Client: A phenylalanine sits midway along this site, among leucines and valines. The target is the small subunit of exodeoxyribonuclease 7 from Parahaliea aestuarii: MVGIILPQLRSPPMATKKNTPTFAQKLTSLEQIVATLEDTSTSLETSIAEFEQGVNLVRSAQEELSKTEQKVQELLASSGKENGKATE

The starting design is a 91-residue minibinder: NIIKEELEKILKEKLKKDLKKLYERTENLALAMYKRFADHPDDPGFVEIFKRPIGELFELLLEAMKALEKAEEKEKEEEEEEEEEEEKEDK

Co-folded model of the target and the binder:
């Protein structure tokens, strides 16, 4: 009886509940790094270390978005009209 | 499936907004480092760190932009196919 009226949203929760930073938190950390780099009292050595951390944050955030895009495409492909073998 | 199509649109818009935010933060990061480099243009350690991490930043930005362009191209192709199907059935 249940079935068709509401879509079945079943997303298993991600296994990482141990304080993994969210995408929004990564963006906030990037803003803090930029502010540190803009502070002229920051040493050159510290600036380099902060920049490297910023690059890692950008890479991690981009990978998160790329994984999300792949999941969306997989969901759409599995239920899209391109399933030409099925008759309807 | 109307609900699936609306969900797809919402997810694509959110992804596009998040990519734009990341692009802006990445741009700010690169500009801030560029300003630090401008004060020390001859530091060979700075050149090495600027050259390598900037290359990685550009690769990340380029991949994000390619993903956006690919998604937009697919949307256009799907819209054109739907319009052709509608016209054929509208006889």
């Amino acid at each position: 009886m249940v079935g068709i009226i509401l879509p079945q949203l079943r997303s298993p929760p991600m296994a990482t509940k141990k304080n993994t930073p969210t995408f929004a938190q990564k963006l906030t950390s990037l803003e803090q790094i930029v502010a540190t780099l803009e502070d002229t009292s920051t040493s050159l050595e510290t600036s380099i270390a902060e920049f490297e951390q910023g690059v890692n944050l950008v890479r991690s955030a981009q990978e998160e978005l790329s994984k999300t895009e792949q999941k969306v495409q997989e969901l759409l492909a599995s239920s899209g009209k391109e399933n030409g073998k099925a008759t309807e | 499936n109307i609900i699936k199509e609306e969900l797809e649109k919402i997810l694509k818009e959110k992804l596009k907004k998040d990519l734009k935010k990341l692009y802006e933060r990445t741009e700010n990061l690169a500009l801030a480092m560029y300003k630090r480099f401008a004060d020390h243009p001859d530091d060979p350690g700075f050149v090495e760190i600027f050259k390598r991490p900037i290359g990685e930043l550009f690769e990340l930005l380029l991949e994000a932009m390619k993903a956006l362009e690919k998604a937009e191209e697919k949307e256009k192709e799907e819209e054109e196919e739907e319009e052709e199907e509608e016209e054929k059935e509208d006889k």

Consultant: That is the target's Phe51, part of a long, mostly helical surface that the binder meets with two helices. Every structure and binding effect here is a computed estimate that only experiments could confirm.

Client: Does the first trial, R36K+I49D+A67H on the binder, leave predicted binding unchanged?

Consultant: Yes, about unchanged, so the starting design remains the running best. Arg36 hydrogen-bonds to the target's Ser47 and Thr42 backbone; lysine instead bonds to the backbone of Leu37 and Asp39, apparently a fair exchange. Asp49 still touches target Ile48, and His67 only grazes the target.

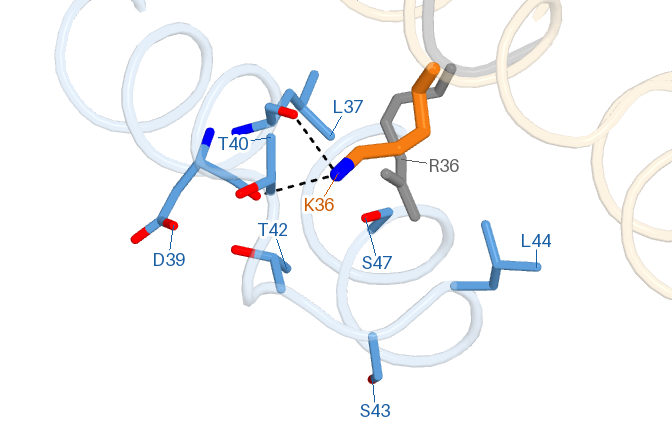
R36K near target Leu37, Asp39, Thr42 and Ser47, with the old side chain gray, the new one orange and target residues blue. These views use one predicted model apiece and draw its polar contacts as dashes; the text counts only contacts that most of the models share.

Client: What does K4R+L29I do to predicted affinity?

Consultant: Lowers it, so both are dropped. Arg4 exchanges lysine's hydrogen bonds with target Ser79 for one to the Leu76 backbone. Ile29 keeps leucine's contacts with target Val34, Phe51 and Gly54 and adds Leu30, but its branching near the backbone may suit the helix less. Either change could be responsible.

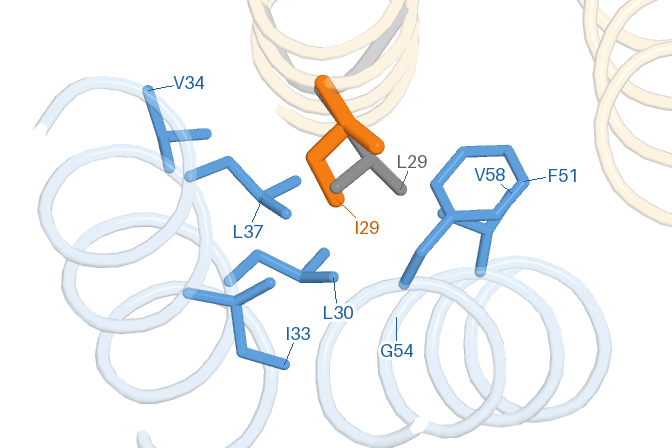
L29I among target Leu30, Val34, Phe51 and Gly54.

Client: How would you rate E8R+A67I for affinity?

Consultant: Null, most likely, in the predictions, and neither is kept. Arg8 rests against target Leu76 as glutamate does, suggesting that charge matters little there. Ile67, like alanine, finds no lasting partner.

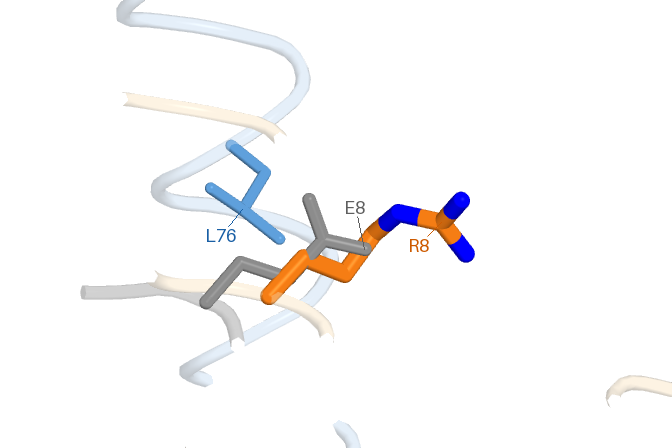
E8R beside target Leu76.

Client: Does K4E+R36K+E83A leave modelled binding where it is?

Consultant: Yes, roughly, and the running best stands. Glu4 keeps one hydrogen bond to target Ser79. Lys36 donates to the target backbone at Leu37, Asp39 and Thr42, where carbonyl oxygens can suit either basic side chain. Binder position 83 stays outside the interface.

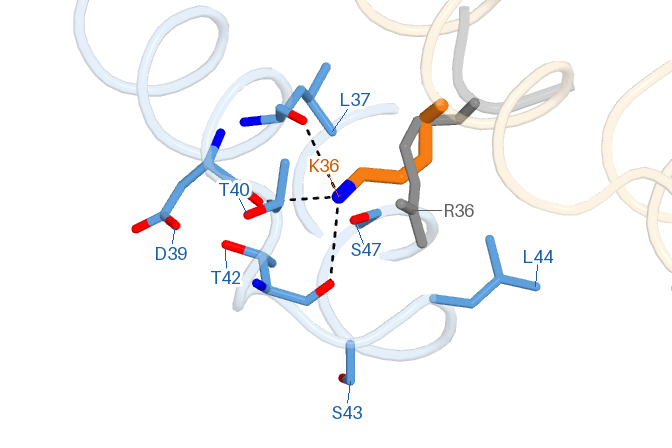
R36K beside target Leu37, Asp39, Thr42 and Ser47.

Client: What happens to affinity with K4M+E8G+A67H?

Consultant: It is predicted to rise, and all three enter the running best. Met4 and Gly8 only brush the target around Leu76, giving up the Ser79 hydrogen bonds and glutamate's packing. However, His67 now hydrogen-bonds to target Glu69, and the binder's Leu68 settles against that same residue. This may explain the gain, but His67 brought no benefit in the first combination, so credit belongs to the set.

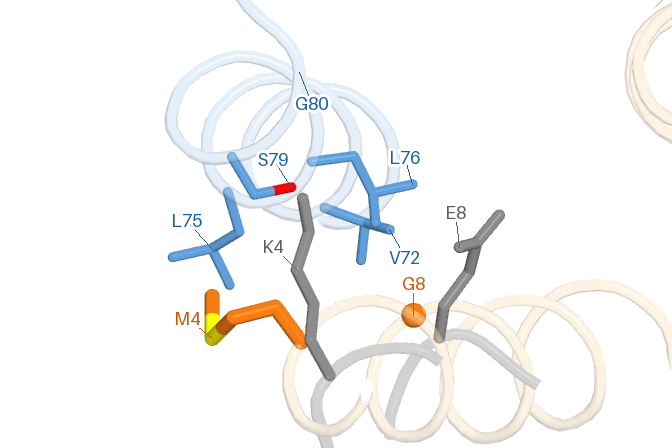
K4M+E8G facing target Leu75, Leu76 and Ser79.

Client: Is L15M+L22M positive, negative or null for affinity?

Consultant: Strongly negative, by prediction, so both leucines stay. Met15 keeps target Thr68 and Glu69 but loses Leu65, and binder Leu68 leaves Glu69. Met22 touches the same target residues as leucine: Phe23, Leu27, Val58, Ala61 and Gln62. Flexible methionine may fit these surfaces less snugly, though the two changes cannot be separated.

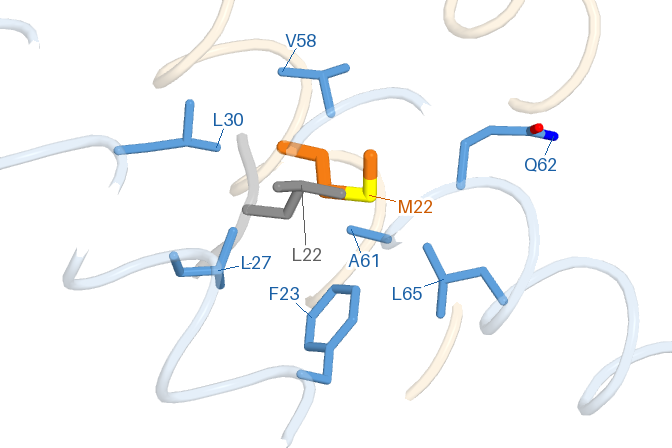
L22M among target Phe23, Leu27, Val58, Ala61 and Gln62.

Client: Does computed binding hold with G8R+D18F+K21I?

Consultant: No, it falls sharply, and the set is discarded. In the running best, Asp18 lies against target Phe23 and Leu65, and Lys21 against Leu27. The variant has no reliable placement, so its contacts are unknown. Arg8 was tolerated earlier, which casts suspicion on the bulky Phe18 or the branched Ile21.

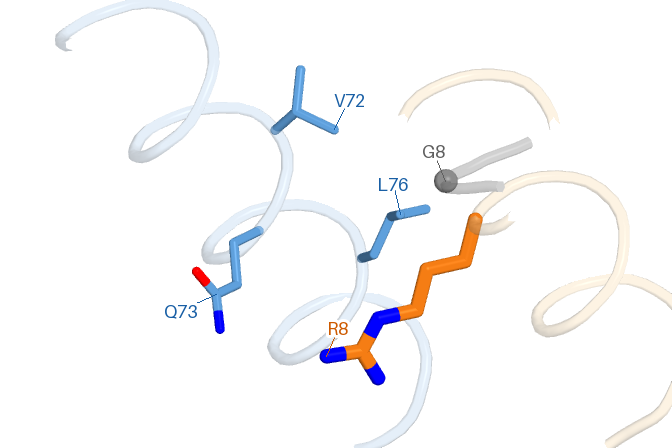
G8R near target Val72, Gln73 and Leu76.

Client: What does R25V+D43M do to predicted affinity?

Consultant: Nothing meaningful, so neither carries forward. Val25 keeps target Leu30 but loses arginine's packing with Leu27 and its salt bridge to Glu31. That bridge therefore seems dispensable, perhaps because exposed charges are already well served by water. Met43 makes no stable contact.

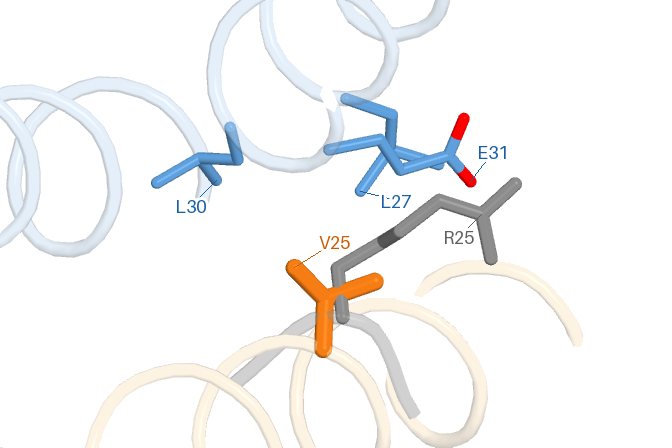
R25V opposite target Leu27, Leu30 and Glu31.

Client: How do you rate D18K+D43M+P53E?

Consultant: Probably null for modelled affinity, leaving the running best in place. Lys18 keeps aspartate's contacts with target Phe23 and Leu65. Met43 reaches target Leu44, while Glu53 gives up proline's contact with Phe51 and approaches the like-charged Glu52. A gain and a loss may be cancelling.

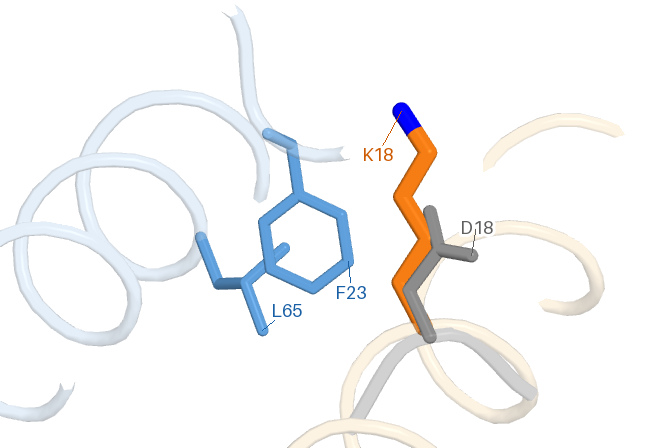
D18K beside target Phe23 and Leu65.

Client: Is predicted binding unchanged by L22K+F37K+E56K?

Consultant: No, it drops steeply, and none is kept. The complex cannot be modelled with confidence, so I can only reason from the old contacts. Lysines replace Leu22 in its largely nonpolar pocket and the binder's Phe37 against target Leu44 and Ser47, probably burying charge. Lys56 could also repel target Arg59, with which Glu56 forms a salt bridge.

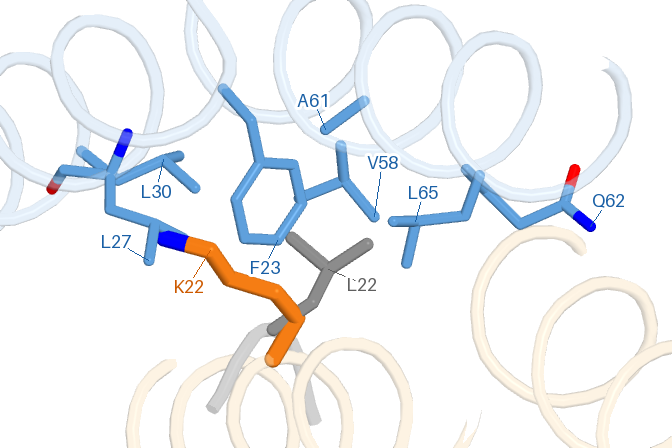
L22K, with the variant laid onto the earlier design's pose, among target Phe23, Leu27, Val58 and Gln62.

Client: What effect does E6S+D18K+M33A have on affinity?

Consultant: It is expected to hold steady, so the running best stays. Binder position 6 remains clear of the target, and Lys18 again touches target Phe23 and Leu65. Ala33 loses methionine's contact with target Leu37 but retains Phe51, suggesting that a small side chain can suffice there.

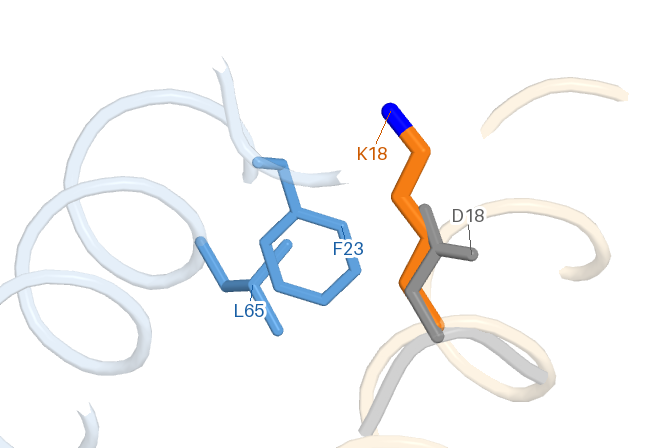
D18K against target Phe23 and Leu65.

Client: Would you rate N28K+I54M positive, negative or null?

Consultant: Null, most likely, for predicted affinity, and neither is adopted. Lys28 takes over asparagine's contact with target Val34, presumably through its hydrocarbon stem. Met54 replaces isoleucine against target Phe51, preserving a nonpolar partner for the ring.

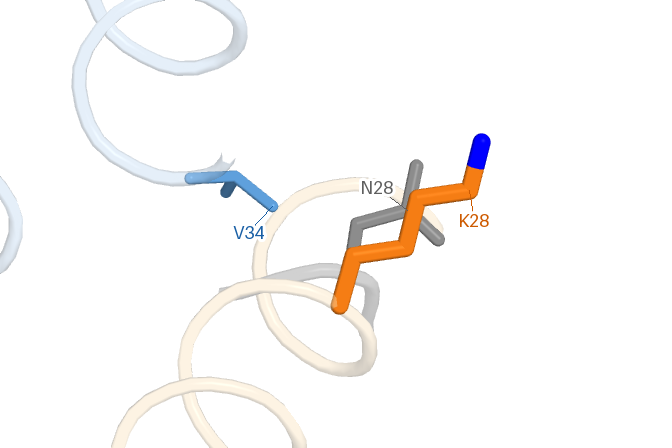
N28K next to target Val34.

Client: Does M4I+L22F leave computed binding as it is?

Consultant: No, it goes far down, so both are dropped. Ile4 rests on target Ser79. Phe22 loses target Leu27 and gains Leu65, while binder Leu15 loses Leu65 and binder Leu61 loses Gln62. The larger ring may be displacing its neighbours. Every trial replacing Leu22 so far fares much worse, though always with other changes present.

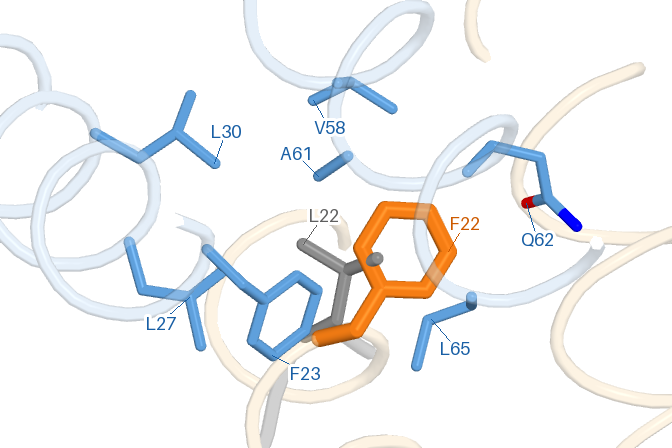
L22F among target Phe23, Leu27, Val58, Gln62 and Leu65.

Client: What does K12Y+D43M do to affinity?

Consultant: Raises it, in the predictions, and both join the running best. Lys12 only skims target Gln73; tyrosine lightly touches Val72 and Leu76 as well, and binder Met4 settles onto Ser79. Met43 has no lasting contact and appeared in two neutral trials, so Tyr12 is the likelier contributor. Its ring could shelter that nonpolar patch, but such faint contacts explain little.

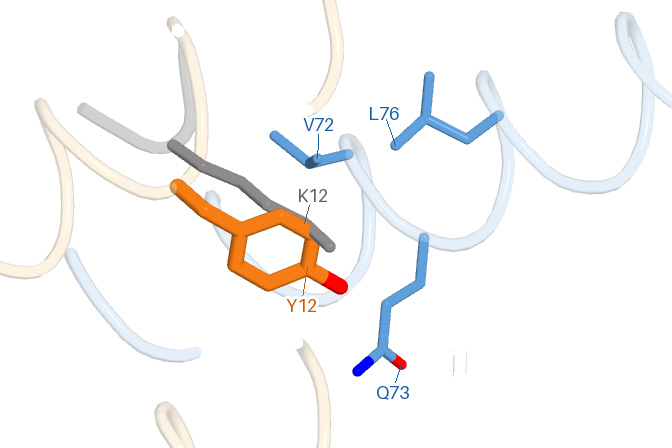
K12Y near target Val72, Gln73 and Leu76.

Client: And your rating for N1S+M4E?

Consultant: Most likely null for modelled affinity, so neither is kept. The binder's first residue stays off the target, and Glu4 replaces methionine's packing on target Ser79 with a hydrogen bond. Either kind of contact seems acceptable at this edge.

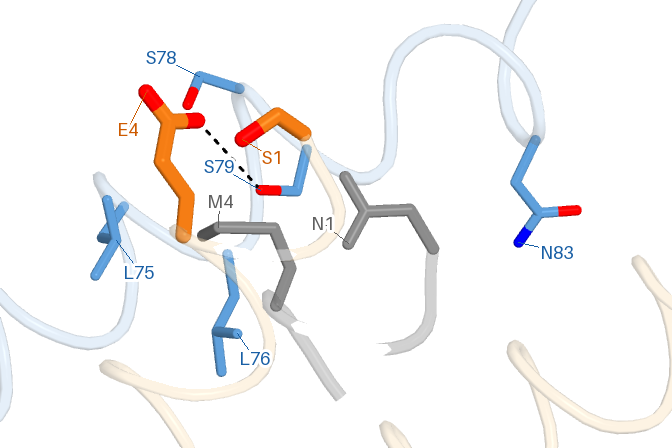
N1S+M4E near target Leu75, Leu76 and Ser79.

Client: Does A32Y+M33I leave predicted binding unchanged?

Consultant: No, it declines severely, and both are rejected. Ala32 nestles against target Val34 and Leu37, and Met33 against Leu37 and Phe51. The variant yields no trustworthy arrangement. Tyrosine may be too large for alanine's space, although branched Ile33 could also interfere.

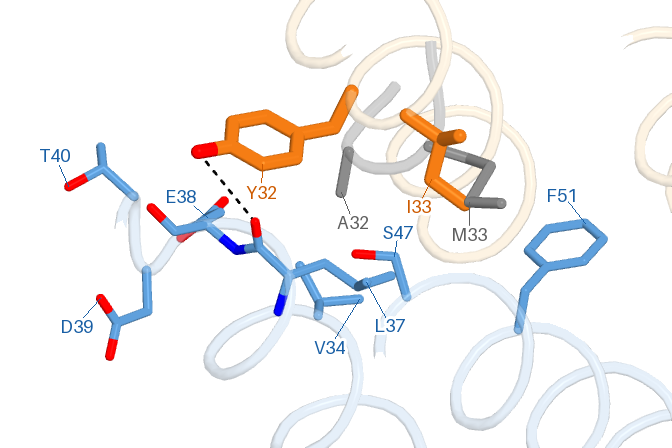
A32Y+M33I facing target Val34, Leu37 and Phe51.

Client: Which design is best overall?

Consultant: The one carrying K4M+E8G+K12Y+D43M+A67H, predicted to bind far better than the start, with a confidently modelled interface: NIIMEELGKILYEKLKKDLKKLYERTENLALAMYKRFADHPDMPGFVEIFKRPIGELFELLLEAMKHLEKAEEKEKEEEEEEEEEEEKEDK

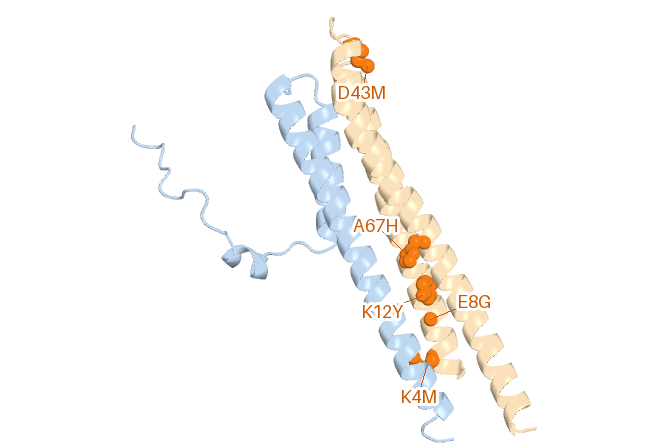
The final complex, with the target pale blue, the binder pale orange and side chains that differ from the start as orange spheres.

Client: So what does this target want from a binder?

Consultant: The predictions favor a long nonpolar face with closely fitted side chains. Keep binder Leu22 in the pocket around target Phe23, Leu27 and Val58, with Leu15 near Thr68 and Glu69. Surround target Phe51 with binder Leu29, Phe50 and a nonpolar residue at 54, and cover target Val58 with binder Leu57 and Leu61. Keep binder Ala32 small and Phe37 nonpolar.

Along the edges, they favor arginine or lysine at binder position 36 for the target's loop backbone, Glu56 opposite target Arg59, and His67 opposite target Glu69. Both gains come from combinations that alter the periphery, including Tyr12 near target Val72 and Leu76. Binder positions 4, 18, 25 and 28 accept some variety.

They disfavor replacing Leu22, putting charge into the nonpolar face, and adding large rings at binder positions 18 or 32, though each warning rests on changes made in combination.